The surface covered by this nanobody consisted of strands, loops and a short helical stretch on a DUF3455 domain-containing protein from Actinoplanes. All structures and binding outcomes here were computed, and none was tested experimentally.

Target sequence: MAGVVATVAAVALNASAAEVPQSPGIPVPPVPESIAPKDGSTAIGVFRVTTGTQTYTCDTATGTFGAKSTPEARLAGAGGLVHHFAGPSWQYERDGSSVTGTMAKQSPREGTIPELLLTVTGHGGTGLLDRADQISRLQTSGGLRPTRTCSAGETVAVPYKAIYVFWDAP

Starting nanobody: EVQLVESGGGLVQAGGSLRLSCAASGSTLSDSKMRWYRQAPGKQRELVASIFIDGDTDYVDSVKGRFTISRDNAENTLYLQMNSLKPEDTAVYYCWDYDPPRGGKSYWGQGTQVTVSS

Structure prediction before any mutation:
């Protein structure tokens, strides 16, 4: 493929997982029934966004931002750190295991991007995330597409917060 | 000890069919979540299909409608029926078993080669 689509800026410095401060355990937030994971699922990881954005690109034809966004976020939880990036993809930094997902269901949340259930469609590496089948995005704030007009080629990274839960379905 | 042995791969013309088998020992498949993965040369291993303990199944979009995952609990064997095969399906196919009653560990088979010629 000619041309690297270069929105990946997150080559983190190599720190061993043992040197990274651990966040306190994060309880699984309430999950709206409309986006519930498969019955009997166990949360294998719960991570909150510590810094994150949803990046929107100007639709040249309309002069407004398109609805599609690209995530770039750092997540933290009791088990360590997760890098969340385009795909959408998540990589658990302690062991390098990763997942890619596709949105399956959403639940509107006033004033913010919606809460989501995603289905895992791919696994990389080996580790914690190997067992993940579904992912919830919960307790969202911010991240909304700007409503202003924009210029061709313009992008905007909109800050957001959320809690991500990785589910191991039975 | 859990052992998984894949079989049923081979060379097939585009449009053809194959049925892959994964015989399990040391694990009871009715209590397990199982998956098929595949890996083409020079590419990362990708998910193909999953089957859950309740019998629910998921597929990646590229194989939906062409592939069917199933298991036979009496034979303790996982299957992947692959129809309407395309050259892009050429890969080594692996079964994967996650067996919570046996310590919550995952196990991999050694793989079986599928080659689709046009």
């Amino acid at each position: 493929m000619a041309g690297v689509v270069a929105t990946v800026a997150a080559v983190a410095l190599n720190a061993s997982a043992a040197e990274v401060p651990q966040s306190p355990g994060i309880p699984v937030p309430p999950v709206p029934e409309s986006i519930a994971p498969k019955d009997g699922s166990t949360a294998i990881g719960v991570f909150r966004v510590t810094t994150g954005t949803q990046t929107y690109t100007c639709d040249t034809a309309t002069g407004t931002f398109g609805a599609k966004s690209t995530p770039e976020a750092r997540l933290a939880g009791a088990g360590g750190l997760v890098h969340h990036f385009a795909g959408p993809s998540w990589q658990y930094e302690r062991d390098g295991s990763s997942v890619t997902g596709t949105m399956a269901k959403q639940s509107p949340r006033e004033g913010t991007i919606p809460e989501l259930l995603l289905t895992v469609t791919g696994h990389g590496g080996t580790g914690l995330l190997d067992r993940a089948d579904q992912i919830s995005r919960l307790q969202t704030s911010g991240g909304l597409r700007p409503t202003r007009t924009c210029s061709a080629g313009e992008t905007v990274a909109v800050p957001y917060k959320a809690i991500y839960v990785f589910w191991d379905a039975p | 000890e859990v052992q998984l042995v894949e079989s049923g791969g081979g060379l097939v013309q585009a449009g053809g069919s194959l049925r892959l088998s994964c015989a399990a020992s040391g694990s009871t498949l009715s209590d397990s979540k199982m998956r098929w993965y595949r890996q083409a040369p020079g590419k990362q291993r990708e998910l193909v299909a999953s089957i859950f303990i309740d019998g629910d199944t998921d597929y990646v979009d590229s194989v939906k409608g062409r592939f069917t995952i199933s298991r036979d609990n009496a034979e303790n064997t996982l299957y992947l029926q692959m129809n309407s095969l395309k050259p892009e399906d050429t890969a080594v196919y692996y079964c994967w078993d996650y067996d919570p009653p046996r310590g919550g560990k995952s196990y991999w088979g050694q793989g079986t080669q599928v080659t689709v010629s046009s």

Numbering runs sequentially along each chain, not by an antibody scheme. The starting binder met the target's charged Lys38, Asp130, Arg131, Asp133 and Asp168 and its terminal Ala169 and Pro170 mainly through CDR residues, while framework residues lay against target Thr121 and His123.

The first round combined K33L, I53L and Y98V. In CDR1, Lys33 had formed salt bridges with target Asp133 and Asp168 and hydrogen bonds to the Arg131 and Ala169 backbone. Ile53 in CDR2 had packed against target Pro170 and shared a backbone hydrogen bond with it, and Tyr98 in CDR3 had hydrogen-bonded to target Arg131 and Asp168. Relative to the start, predicted affinity was sharply lowered. No reliable pose emerged, and no single substitution could be blamed.

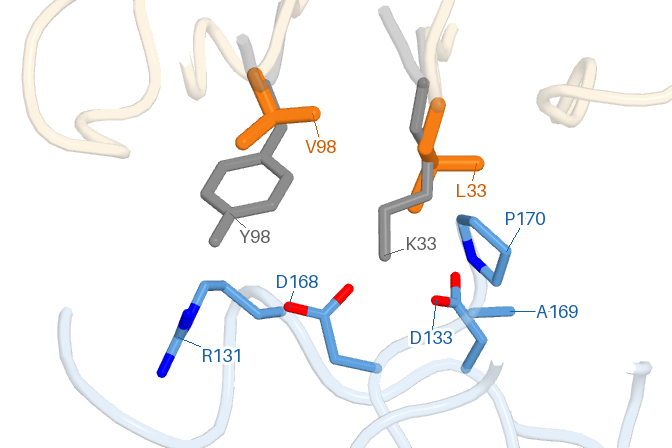
K33L and Y98V laid onto the earlier pose near target Arg131, Asp133 and Asp168, with old side chains gray, new ones orange and target residues blue. Only one of the repeated predictions is pictured each time, with dashes for its possible hydrogen bonds; the description keeps to bonds found in a majority of the models.

Next came F52Y, I53L and Y98R. Phe52 in CDR2 had rested against target Lys38, Asp133, Ala169 and Pro170. Once these were introduced, the modelled binder became neither tighter nor weaker, and the start was retained. Tyr52 lost touch with Asp133 and Leu53 lost the backbone bond, while Arg98 traded the target's Arg131 for a salt bridge with Asp168. Gains and losses may have cancelled.

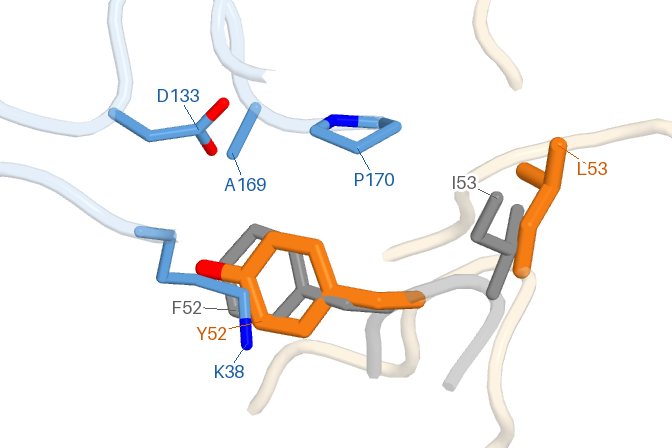
F52Y and I53L beside target Lys38, Asp133, Ala169 and Pro170.

D56F, D58I and Y98H followed. In CDR2, Asp56 had formed a salt bridge with target Lys38, while Asp58 had only grazed Lys38 and Thr119. The predicted binding call was a loss. Ile58 packed on Thr119 and His98 still reached target Arg131 and Asp168, but Phe56 found no steady partner, making the missing salt bridge a plausible cause.

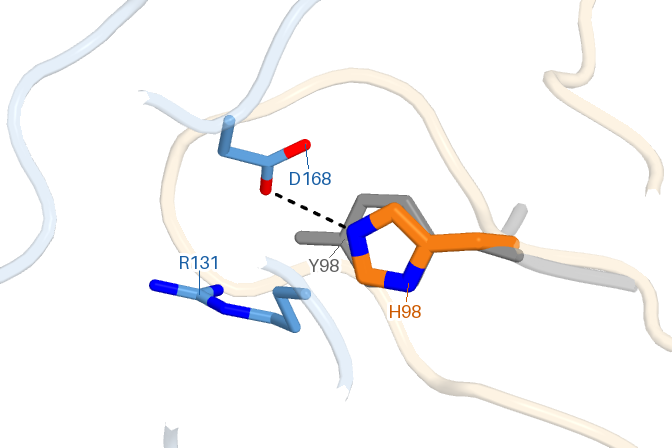
Y98H beside target Arg131 and Asp168.

The fourth round joined K33F, R35Y and Y98V. Arg35 in CDR1 had paired with target Asp133 and hydrogen-bonded to His123 and the backbone of Asp130 and Ala132. The set made predicted binding much weaker, leaving no credible pose. Both positive charges facing Asp133 were gone, which probably mattered.

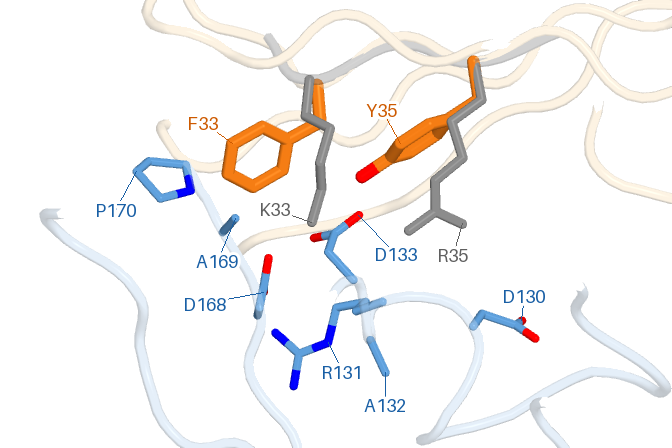
K33F and R35Y laid onto the earlier pose near target Asp130, Asp133 and Asp168.

K33T alone replaced the lysine that bridged target Asp133 and Asp168. It was highly unfavorable for predicted binding, and the binder could not be placed with confidence. Short, neutral threonine presumably could neither reach nor neutralize the two carboxylates. Losing this lysine could also account for the earlier leucine and phenylalanine results.

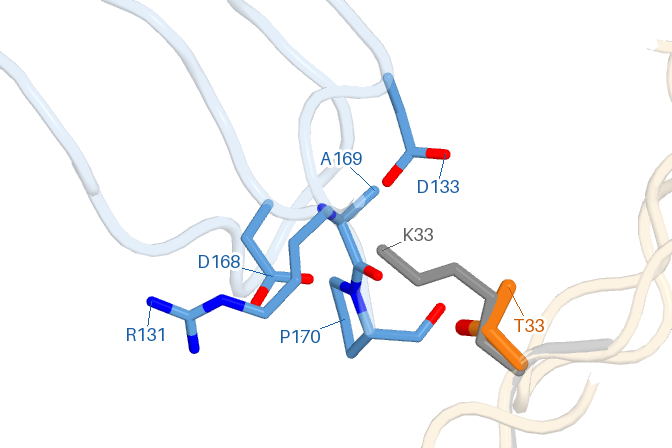
K33T laid onto the earlier pose near target Asp133 and Asp168.

The sixth round took F52Y, D56Q and Y98F, altering both residues that engaged target Lys38 and the tyrosine bonded to Arg131 and Asp168. Against the starting design, computed affinity was lowered. Tyr52 left target Pro170, Gln56 offered Lys38 a neutral hydrogen bond, and Phe98 only packed on Arg131. The weakened polar contacts may have added up.

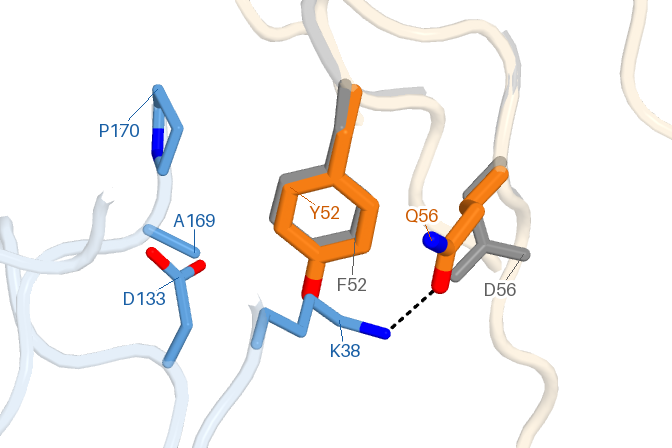
F52Y and D56Q beside target Lys38, Asp133, Ala169 and Pro170.

I53P changed the residue whose backbone bonded to target Pro170. With it, the binder was predicted to become far weaker and had no dependable pose. Proline cannot donate a backbone hydrogen bond, but the Leu53 variant had tolerated losing that bond, so the rigid ring may also have distorted CDR2.

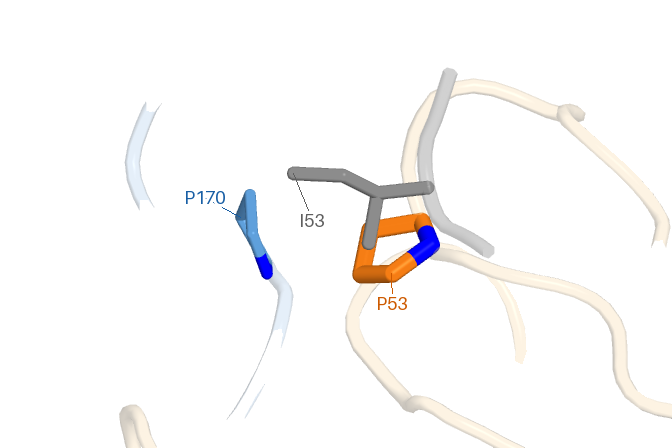
I53P beside target Pro170.

S106D replaced a CDR3 serine with no steady target contact. The predicted call was a gain, and this became the best design so far. Asp106 lay near the like-charged target Asp130, which hardly explained the result. Elsewhere, binder Asp58 gained a salt bridge with target Lys38, so the benefit may have been indirect.

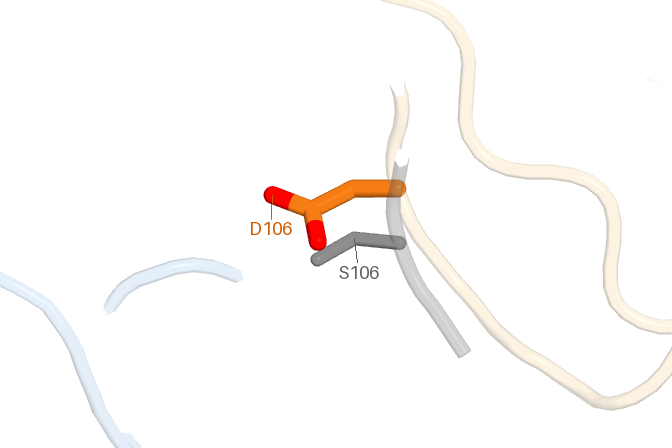
S106D, with no target residue close enough to be drawn.

On that background, F52L replaced the ring lying against target Lys38, Asp133, Ala169 and Pro170. It made modelled binding much weaker. Leu52 touched only Lys38, and binder Asp58 lost its salt bridge. Leucine was probably too small to span this patch.

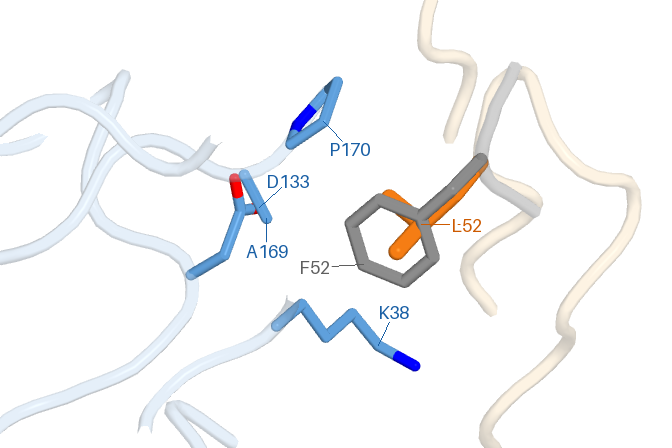
F52L beside target Lys38, Asp133, Ala169 and Pro170.

The tenth round combined K33L, D58Y and Y98R. Lys33 still bridged the target aspartates, Asp58 touched target Lys38 and Thr119, and Tyr98 bonded to target Arg131. The combination was strongly unfavorable for predicted binding and gave no trustworthy pose. Since Lys33 was removed again, little could be learned about the other substitutions.

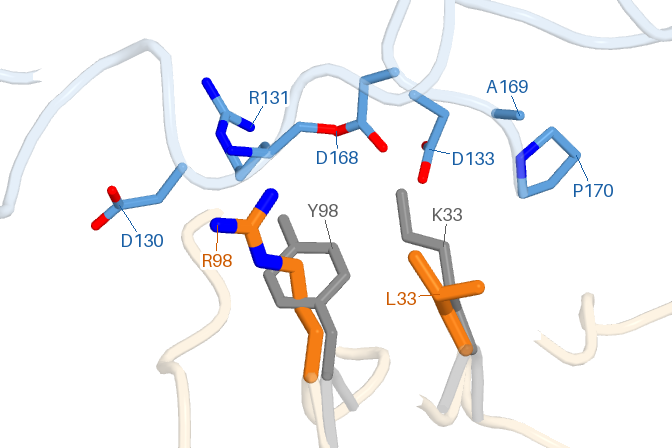
K33L and Y98R laid onto the earlier pose near target Arg131, Asp133 and Asp168.

D58V exchanged the aspartate that paired with target Lys38 and packed on Thr119. Relative to the best design so far, predicted affinity was raised, and Val58 was kept alongside Asp106. Valine still packed on Thr119, while binder Asp54 took up a salt bridge with Lys38 and binder Leu47 reached target His123. A small hydrophobic group probably suited the threonine's methyl, with neighboring aspartates supplying the charge.

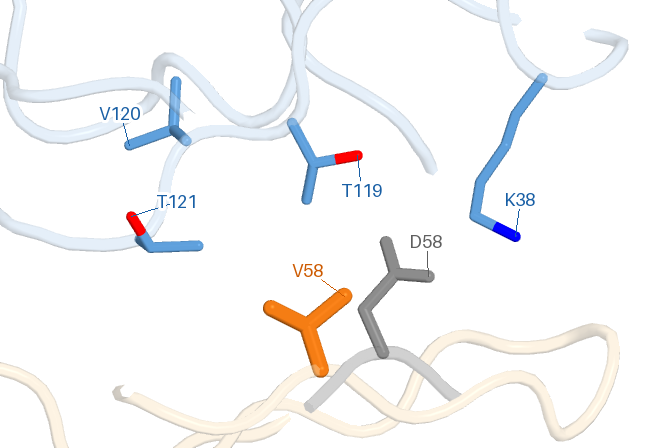
D58V beside target Lys38, Thr119, Val120 and Thr121.

F52W enlarged the ring seated between target Lys38 and the chain's end. Once it was introduced, the modelled binder became much weaker. Trp52 gained a hydrogen bond to target Asp133 but missed Pro170, and binder Asp56 stopped packing on Lys38. Taken with the leucine and tyrosine variants, this suggested a space sized for one six-membered ring.

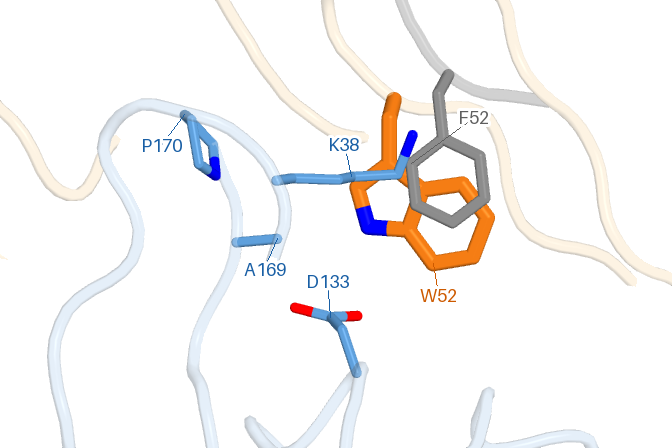
F52W beside target Lys38, Asp133, Ala169 and Pro170.

I53Y replaced the isoleucine packed against target Pro170. The computed call was a loss. Tyr53 preserved the backbone hydrogen bond but not the packing, perhaps because a broad, stiff ring could not settle against the proline as an aliphatic chain could.

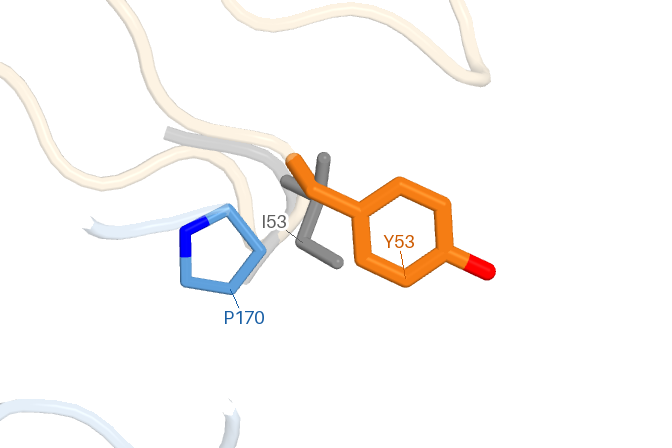
I53Y beside target Pro170.

S32G, I53R and P101S came together. Only Ile53 had steadily touched the target, at Pro170; Ser32 lay in CDR1 and Pro101 in CDR3. They made predicted binding stronger, and all were carried forward. Arg53 kept both packing and backbone bond, Gly32 brushed Pro170, and Ser101 made no steady contact. Binder Tyr98 lost a hydrogen bond to target Asp168. Arginine's flexible stem may have suited the proline, although no substitution could be credited separately.

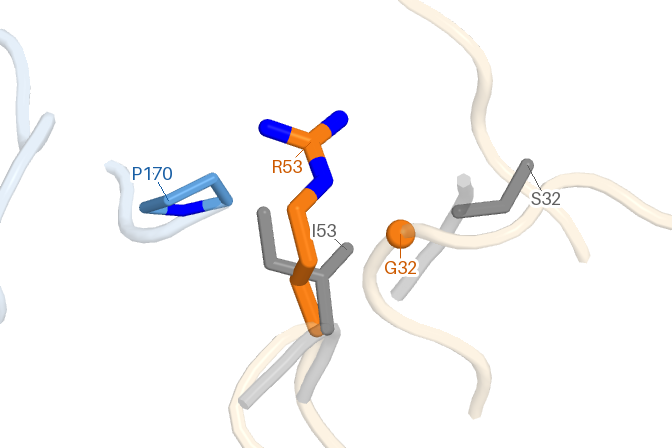
I53R and S32G beside target Pro170.

M34N altered a CDR1 residue with no steady target contact. It was unfavorable for predicted binding. Asn34 made no such contact either, but its surroundings shifted: some contacts appeared, while binder Lys33 lost its bond to the target's Arg131 backbone. This position usually faces the nanobody core, where a polar group might unsettle the strand carrying Lys33 and Arg35.

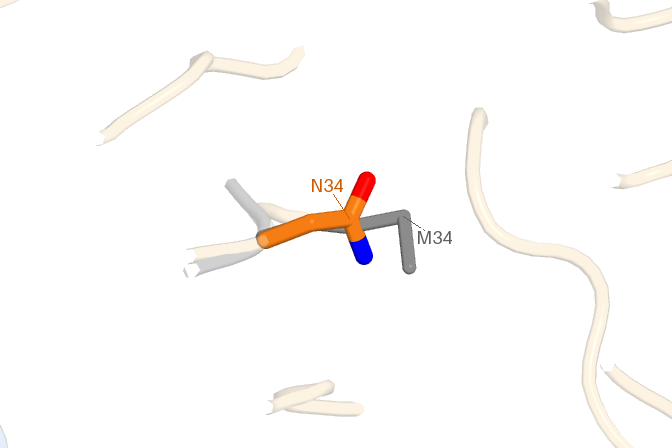
M34N, with no target residue close enough to be drawn.

D31E lengthened a CDR1 side chain that had no lasting target partner. Expected affinity was neither raised nor lowered, and Asp31 stayed. Glu31 also lacked a partner, as might be expected of a conservative change outside the interface.

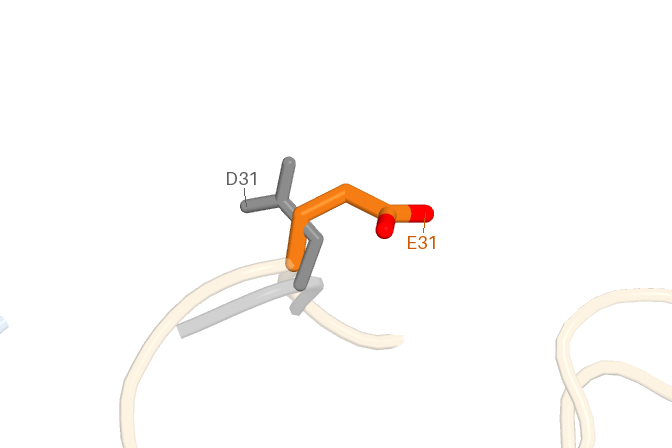
D31E, with no target residue close enough to be drawn.

Y98F, P100R and G104N all fell in CDR3. By then Tyr98 only packed on target Arg131, and neither Pro100 nor Gly104 held a steady contact. With these substitutions, the binder was predicted to become tighter, and they were adopted. Phe98 kept the packing and Asn104 skimmed Arg131. Arg100, despite approaching that like charge, formed a salt bridge with target Asp168 and a hydrogen bond to the Ala169 backbone. These bonds were a likely source of the gain, though Arg100 was never tried alone.

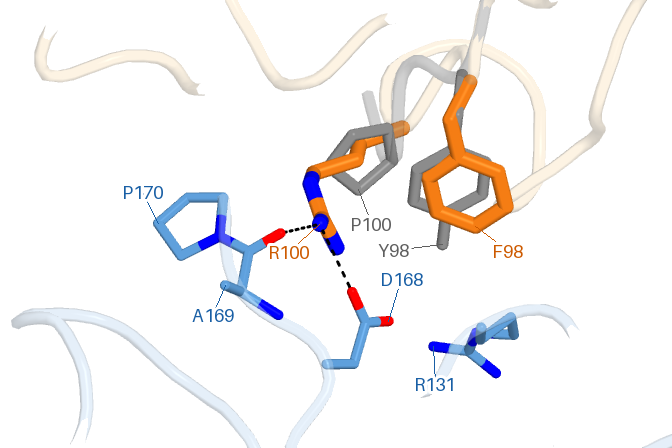
P100R and Y98F beside target Arg131, Asp168, Ala169 and Pro170.

That design was the best overall, with a confidently modelled interface and far better predicted binding than the start. It carried S32G, I53R, D58V, Y98F, P100R, P101S, G104N and S106D.

Final nanobody: EVQLVESGGGLVQAGGSLRLSCAASGSTLSDGKMRWYRQAPGKQRELVASIFRDGDTVYVDSVKGRFTISRDNAENTLYLQMNSLKPEDTAVYYCWDFDRSRGNKDYWGQGTQVTVSS

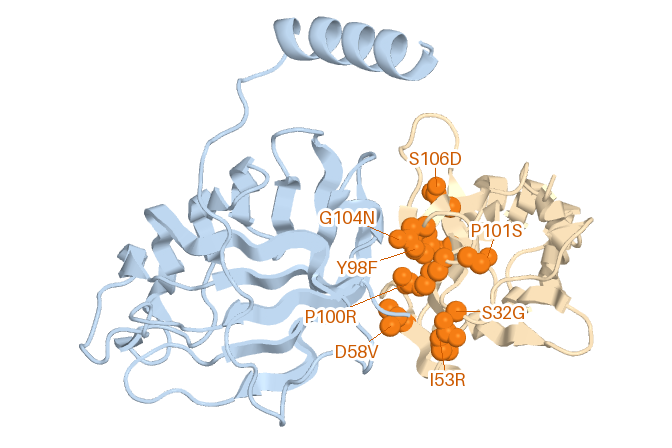
The whole final complex, with the target pale blue, the binder pale orange and side chains that differ from the start as orange spheres.

For this target, the predictions favored long, positive side chains facing Asp133 and Asp168: above all binder Lys33, supported by Arg35 and probably Arg100. They favored phenylalanine at binder position 52, a side chain at 53 able to pack on target Pro170, and aspartates at 54 and 56 beside target Lys38. Binder Val58 and Leu47 covered the target's Thr119, Thr121 and His123, and an aromatic ring at 98 lay against Arg131. Asp106 was also preferred, for unclear reasons. The predictions argued against neutral residues at binder position 33, leucine or tryptophan at 52, proline or tyrosine at 53, and asparagine in place of Met34.